Biochemist: The target is a PTS EIIA type-2 domain-containing protein from Bacillales.

Target sequence: MRFLDTSLISLDVEAKDAQEAIRAAGQLLVEIGAAEDSYVEAMLTAFQEQGPYIVVAPHIAIPHAKAESGVHEASVSFVRLKQPVAFGHPENDPVELVFALGSSSSSEHIDLLRRLTTLLNEPTNIEALKAARTPEDIEGLIESSIIEQGE

Starting minibinder sequence: DENDFDDFEILNKVVLMYLRFRLKSRRKGLSGLSKEEIDKMTDGFFDALNKPFGSISEIKEAFKKLKKKFPDIKDFVELLNKLIEFLDKVEQ

Computed backbone of the complex, before any changes:
């Protein structure tokens, strides 16, 4: 499992619309070999068919799809958009923070969502994600936030 | 849950409902909860799913027990009621 390591983080990303934002986040999963290009297309198709349900909180989207063959390692990428983008959500737009989730099973998917939910439960973590200057700043945040887990 | 039906869709919807509850509720006034209480609530929720593929019935029972652990967090109890109701509809 690869959860927000520095190779999965891209800051100040230019995207003109939701589709470009989703593709940018999904491409990080492809670049590390965790997912195939077909998984990125599955995420885009899921968004097109189901709409902005992936915009789970103000300014935050978590694109994902059911991937039975296109994901090789459970992983979460993070893209911070240079300019916030509309995903079409009536209350939570525009989106600035995009977390793409890739998993090969429901169990892996739930594990990724647990880790992400725990991270986002802390308002100071959300502010740190918005303020990070480098992927390494976020890596430090992730390492600190795991101190209290698992007991 | 032993059918062609994919557990991914059910479990995904359940977790997204919790995530929306948590992030929205932070803005709307679960402000009386300590970090420790929030972490216990979140762990309790995900622990209920950690037996997940045994059956939908087992998840529903875990949510019913979870309501008893956090009876005073009214918004969480309401969420758990909605989750149980959703799972009831999916099961039948």
């Amino acid at each position: 499992m690869r959860f927000l390591d520095t190779s999965l983080i891209s800051l100040d990303v230019e995207a003109k619309d939701a589709q470009e934002a989703i593709r940018a986040a999904g491409q990080l999963l492809v670049e590390i070999g965790a997912a195939e290009d077909s998984y990125v297309e599955a995420m885009l198709t899921a968004f097109q068919e189901q709409g902005p349900y992936i915009v789970v909180a103000p300014h935050i989207a978590i694109p994902h799809a059911k991937a039975e063959s296109g994901v090789h390692e459970a992983s979460v990428s993070f893209v911070r958009l240079k300019q916030p983008v509309a995903f079409g959500h009536p209350e939570n737009d525009p989106v600035e923070l995009v977390f793409a989730l890739g998993s090969s099973s429901s169990s892996e998917h739930i594990d990724l969502l647990r880790r992400l939910t725990t991270l986002l439960n802390e308002p100071t973590n959300i502010e740190a994600l918005k303020a990070a200057r480098t992927p390494e700043d976020i890596e430090g945040l992730i390492e600190s936030s795991i101190i209290e887990q698992g007991e | 849950d032993e059918n062609d039906f994919d557990d991914f869709e059910i479990l995904n919807k359940v977790v997204l409902m919790y995530l929306r509850f948590r992030l929205k509720s932070r803005r709307k006034g679960l402000s009386g909860l300590s970090k420790e209480e929030i972490d216990k609530m979140t762990d309790g929720f995900f622990d209920a799913l950690n037996k997940p593929f045994g059956s939908i019935s087992e998840i529903k029972e875990a949510f019913k027990k979870l309501k008893k652990k956090f009876p005073d967090i009214k918004d969480f109890v309401e969420l758990l009621n909605k989750l149980i109701e959703f799972l009831d509809k999916v099961e039948q």

Structural biologist: Every structure and effect on binding here is a computed estimate, not a measurement.

Biochemist: How does the first round, K35T with D39F, compare with the starting design?

Structural biologist: It is predicted to underperform badly. The binder's Lys35 loses its packing and salt bridge with target Glu122. Replacing Asp39 removes a like charge near that glutamate, but neither new residue makes steady contact. The binder also shifts, and its Arg22 and Thr42 lose hydrogen bonds to target Asn121. Either substitution could be responsible.

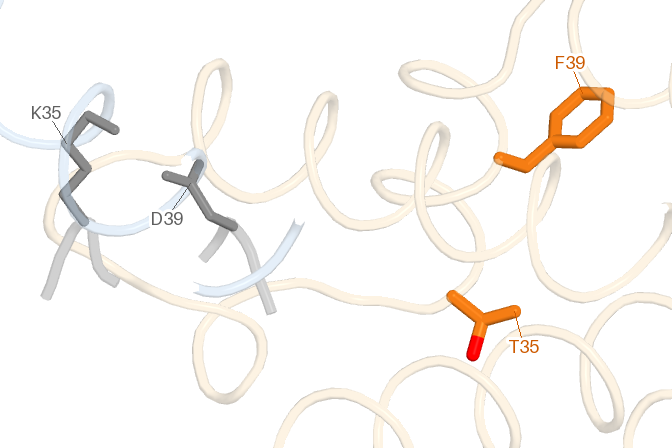
K35T and D39F, with old side chains gray and new ones orange; target residues, blue in other close-ups, are too distant to appear. These views use one predicted model apiece and draw its polar contacts as dashes; only those that persist from model to model count as bonds in the text.

Biochemist: What happens to binding with T42I?

Structural biologist: Predicted binding falls sharply. Thr42, on the binder's second helix, hydrogen-bonds to target Asn121. Isoleucine rests against target Thr117 and Asn121 but has no hydroxyl, and the added packing apparently cannot replace that bond.

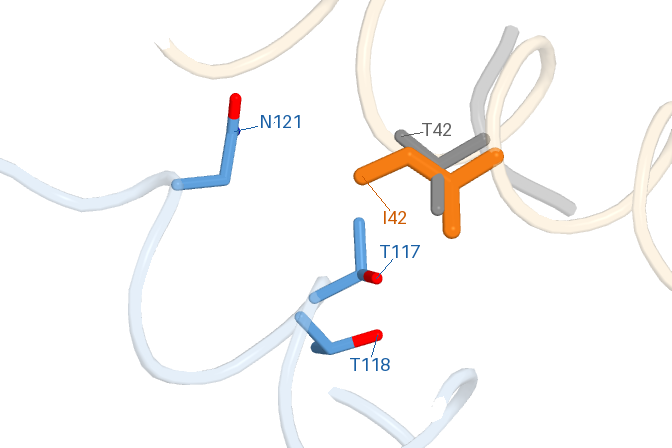
T42I beside target Thr117, Thr118 and Asn121.

Biochemist: Is R26F with R27I a gain or a loss?

Structural biologist: A large predicted loss. On the binder's first helix, Arg26 lies against target Pro123, while Arg27 has no steady partner. With both made hydrophobic, the binder cannot be placed reliably, so there are no new contacts to interpret.

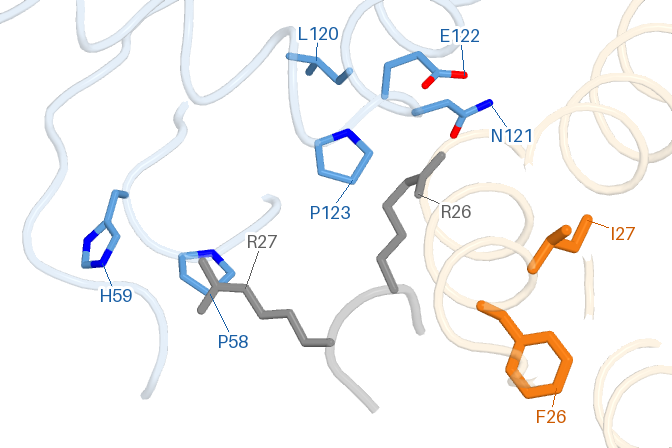
R26F and R27I overlaid on the earlier pose, near target Pro58, His59 and Pro123.

Biochemist: Does F8L with R20E bind worse than the incumbent, or better?

Structural biologist: Far worse, by prediction. The binder's Phe8 spans target Ala65, Lys66 and His109, whereas leucine keeps only His109. Binder Arg20 hydrogen-bonds to the backbone of target Tyr53 and leans on Val56; glutamate loses the bond and merely grazes Val56. Both first-helix changes could contribute.

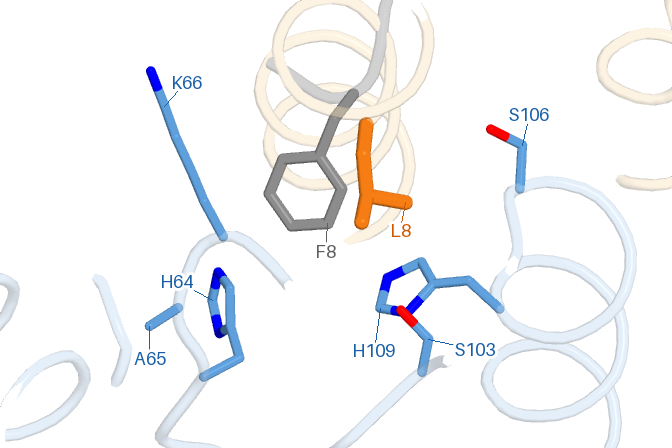
F8L near target Ala65, Lys66 and His109.

Biochemist: Would N50A strengthen or weaken the interaction?

Structural biologist: Neither, as modelled. This binder loop position makes no steady target contact as asparagine or alanine, so the starting design remains the incumbent.

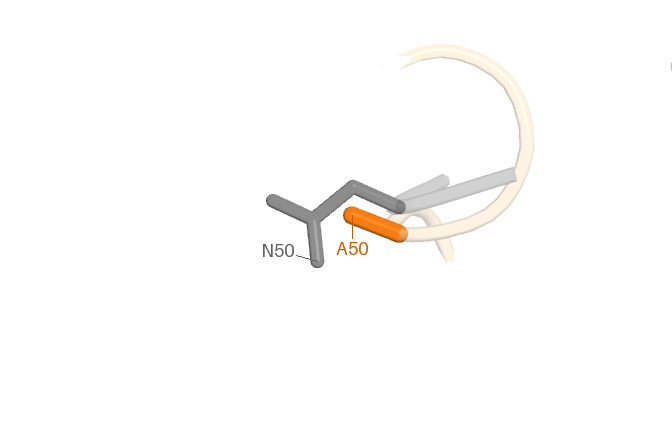
N50A, with no target residue close enough to show.

Biochemist: How does N12V compare with the incumbent?

Structural biologist: It is expected to underperform. Asn12, on the binder's first helix, hydrogen-bonds to target His64 and His109. Valine packs against target His64, Leu101 and Leu113 without those bonds. Contacts gained elsewhere do not compensate, suggesting that the histidines favor a polar partner.

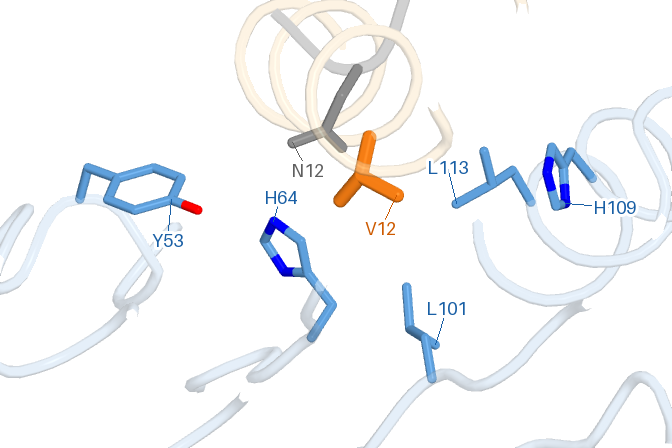
N12V among target His64, Leu101, His109 and Leu113.

Biochemist: What happens if F8Q accompanies N12V?

Structural biologist: Computed binding decreases relative to the incumbent. Binder Gln8 keeps target His109 but trades Ala65 and Lys66 for Ser106. Binder Val12 touches both target histidines without hydrogen-bonding. Since N12V loses ground alone, the glutamine's own effect is unclear.

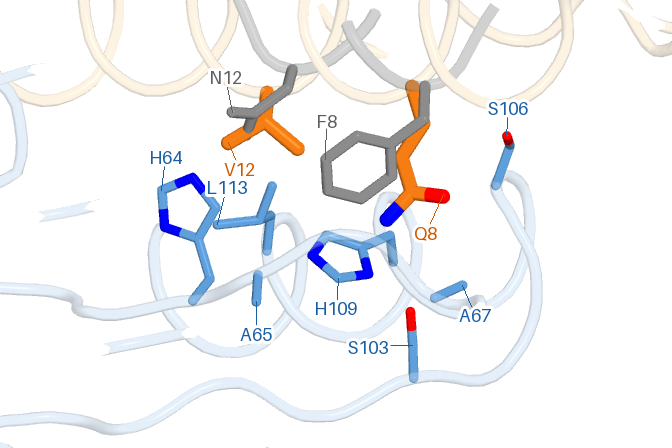
F8Q and N12V near target His64, Ser106, His109 and Leu113.

Biochemist: Would you call L16S a gain or a loss?

Structural biologist: A predicted loss. Leu16, midway along the binder's first helix, nestles against target Tyr53 and Ile62. Serine instead touches target Val56 and hydrogen-bonds to its backbone, while binder Arg20 lets go of Tyr53 and Val56. This patch seems to need hydrophobic bulk.

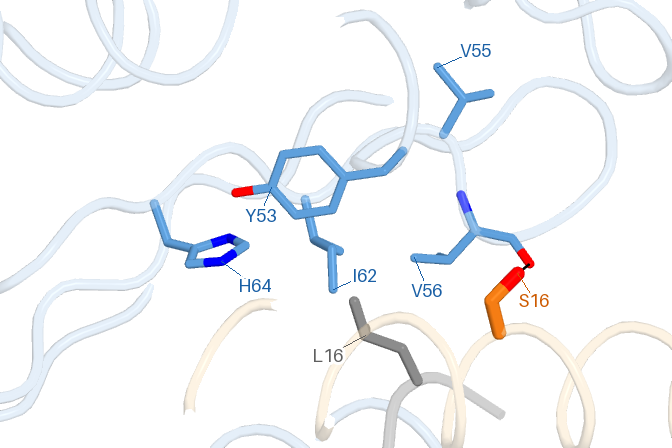
L16S beside target Tyr53, Val56 and Ile62.

Biochemist: Is F53Y any worse or better than the incumbent?

Structural biologist: No, their predictions are comparable. The binder's loop residue Phe53 only brushes target Ser107, and tyrosine's added hydroxyl finds no lasting partner on the target.

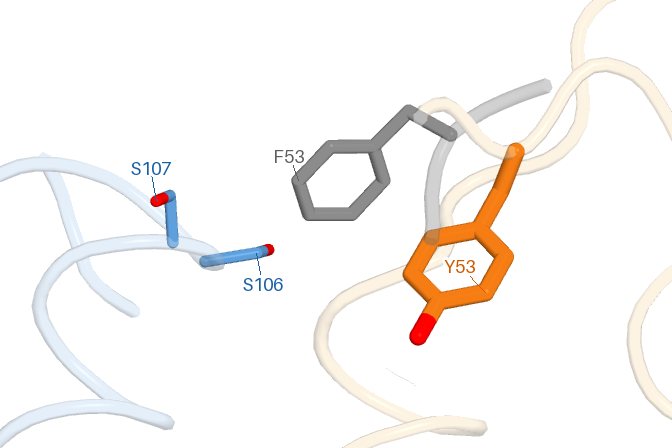
F53Y near target Ser106 and Ser107.

Biochemist: Would R27I alone help or hurt?

Structural biologist: It is predicted to hurt a great deal. The binder's Arg27 has no steady target contact, yet isoleucine leaves the binding pose uncertain. The contacts do not explain this. R27I could therefore account for the earlier result with R26F, whose own effect remains unknown.

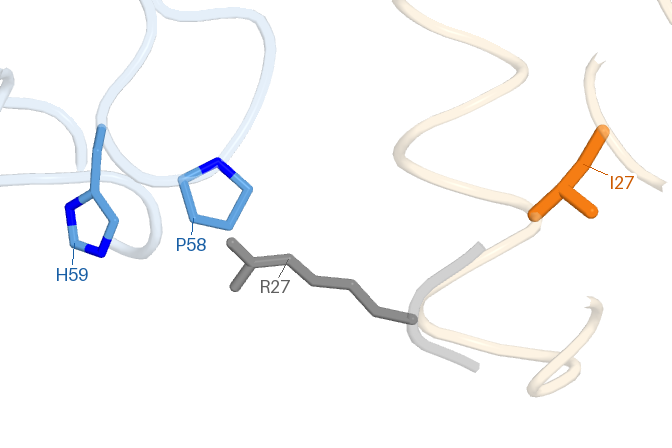
R27I overlaid on the earlier pose, near target Pro58 and His59.

Biochemist: How does F8L with V15S fare against the incumbent?

Structural biologist: It is predicted to fall far short. Binder Leu8 retains target Lys66 and His109 but loses Ala65. Binder position 15, also on the first helix, touches target Leu113 as either valine or serine. F8L has now appeared in two large losses, though never alone.

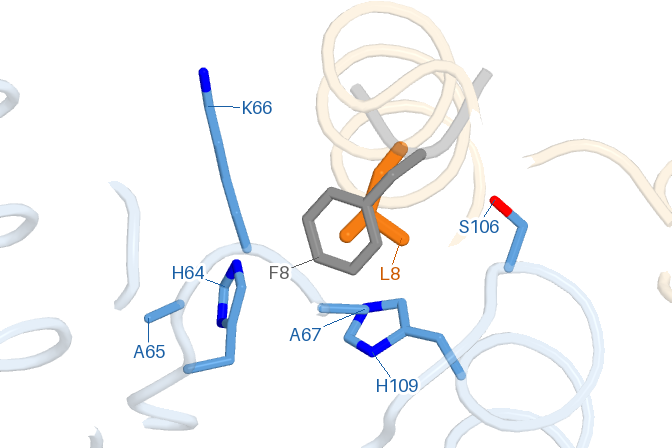
F8L beside target Ala65, Lys66 and His109.

Biochemist: What does V15S do by itself?

Structural biologist: Predicted binding increases, and this becomes the incumbent. Serine keeps valine's contact with target Leu113. Elsewhere, binder Leu16 reaches target His64, and binder Asn50 hydrogen-bonds to target Ser107, so the smaller side chain may let the binder settle differently. The previous variant differs only by F8L, which ties that loss to replacing the aromatic ring with leucine.

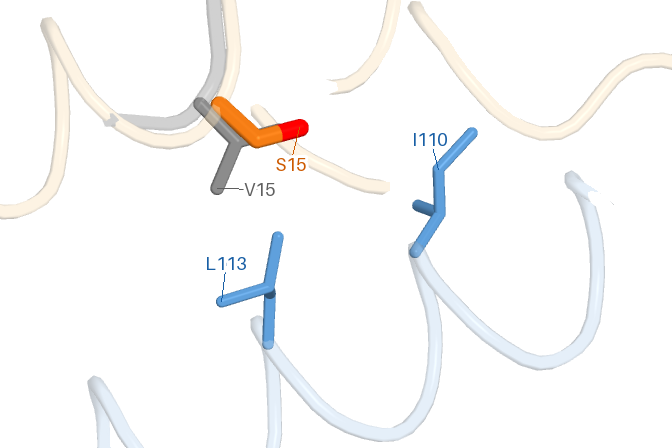
V15S beside target Ile110 and Leu113.

Biochemist: With V15S carried forward, is S57D a gain or a loss?

Structural biologist: The prediction is a wash. Neither serine nor aspartate at this site on the binder's third helix steadily engages the target, and the substitution is not kept.

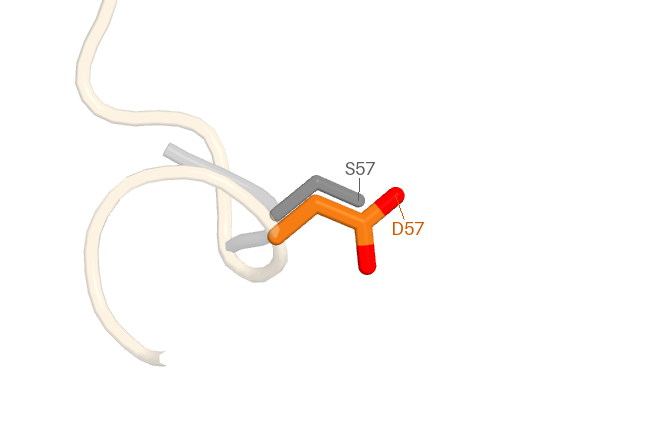
S57D, with no target residue near enough to draw.

Biochemist: Is D47I with G54S worse than the incumbent, or better?

Structural biologist: Better, by prediction, and both substitutions join the incumbent. Asp47, on the binder's second helix, gives up a salt bridge to target Arg114, and isoleucine makes no steady contact. Nor does binder loop position 54, before or after. Binder Asn50, however, gains a hydrogen bond to the backbone of target Ser107. The pair may reposition that loop, but neither substitution can be credited alone.

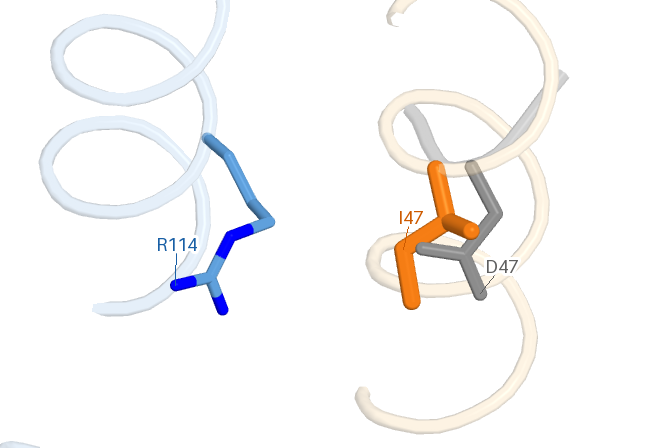
D47I near target Arg114.

Biochemist: Would adding R22T tighten or loosen the binder's hold on the target?

Structural biologist: Neither, as computed, so the incumbent stays. Arg22, on the binder's first helix, packs against target Thr117 and Asn121 and hydrogen-bonds to the latter. Threonine keeps just the bond, which may be the part that matters. Binder Arg26 also moves its hydrogen bond from the backbone of target Leu120 to that of Asn121.

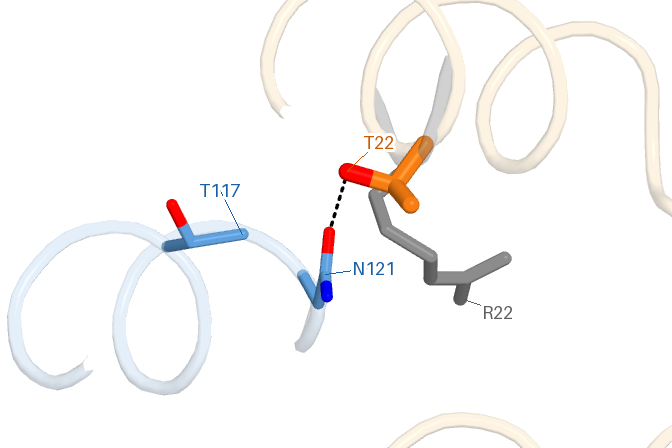
R22T beside target Thr117 and Asn121.

Biochemist: Which design comes out best overall?

Structural biologist: The one carrying V15S, D47I and G54S. It is predicted to bind better than the start, with a confidently modelled interface.

Final sequence: DENDFDDFEILNKVSLMYLRFRLKSRRKGLSGLSKEEIDKMTDGFFIALNKPFSSISEIKEAFKKLKKKFPDIKDFVELLNKLIEFLDKVEQ

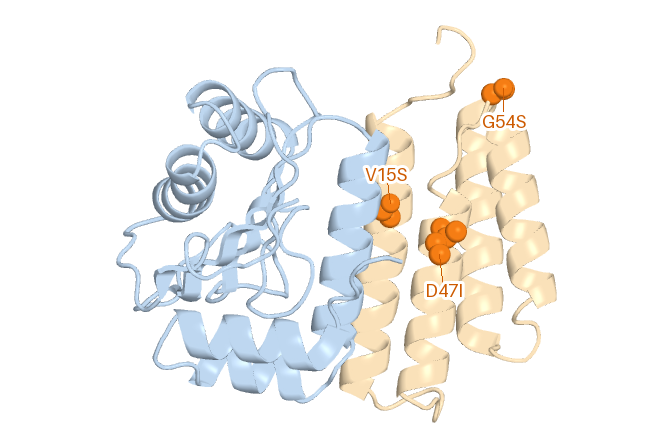
The final complex, with the target pale blue, the binder pale orange and the V15S, D47I and G54S side chains as orange spheres.

Biochemist: What does this target want from a binder?

Structural biologist: The predictions favor two helices that combine hydrophobic packing with well-placed hydrogen bonds. On the first, they favor aromatic Phe8 against target Ala65, Lys66 and His109, polar Asn12 between target His64 and His109, and hydrophobic Leu16 against target Tyr53 and Ile62. Serine is preferred to valine at binder position 15, although it has no steady contact in the final complex.

Target Asn121 appears to want hydrogen-bonding partners: threonine at binder position 42, and either arginine or threonine at 22. The binder's Ile47 and Ser54 are favored as a pair, perhaps because they help its Asn50 engage target Ser107.

The binder's Leu11, Tyr18, Leu19, Leu23 and Phe46 supply further packing, and its Asp43 retains a salt bridge to target Arg114, but no round varies these. Binder Arg20, bonded to the backbone of target Tyr53, and Lys35, paired with target Glu122, look worth keeping, though each is changed only alongside another residue.

The predictions argue against leucine at binder position 8, serine at 16, and trading the hydrogen bonds at 12 or 42 for hydrophobic contact. They also disfavor isoleucine in place of binder Arg27, which looks idle at the start but rests against target Pro58 in the final design.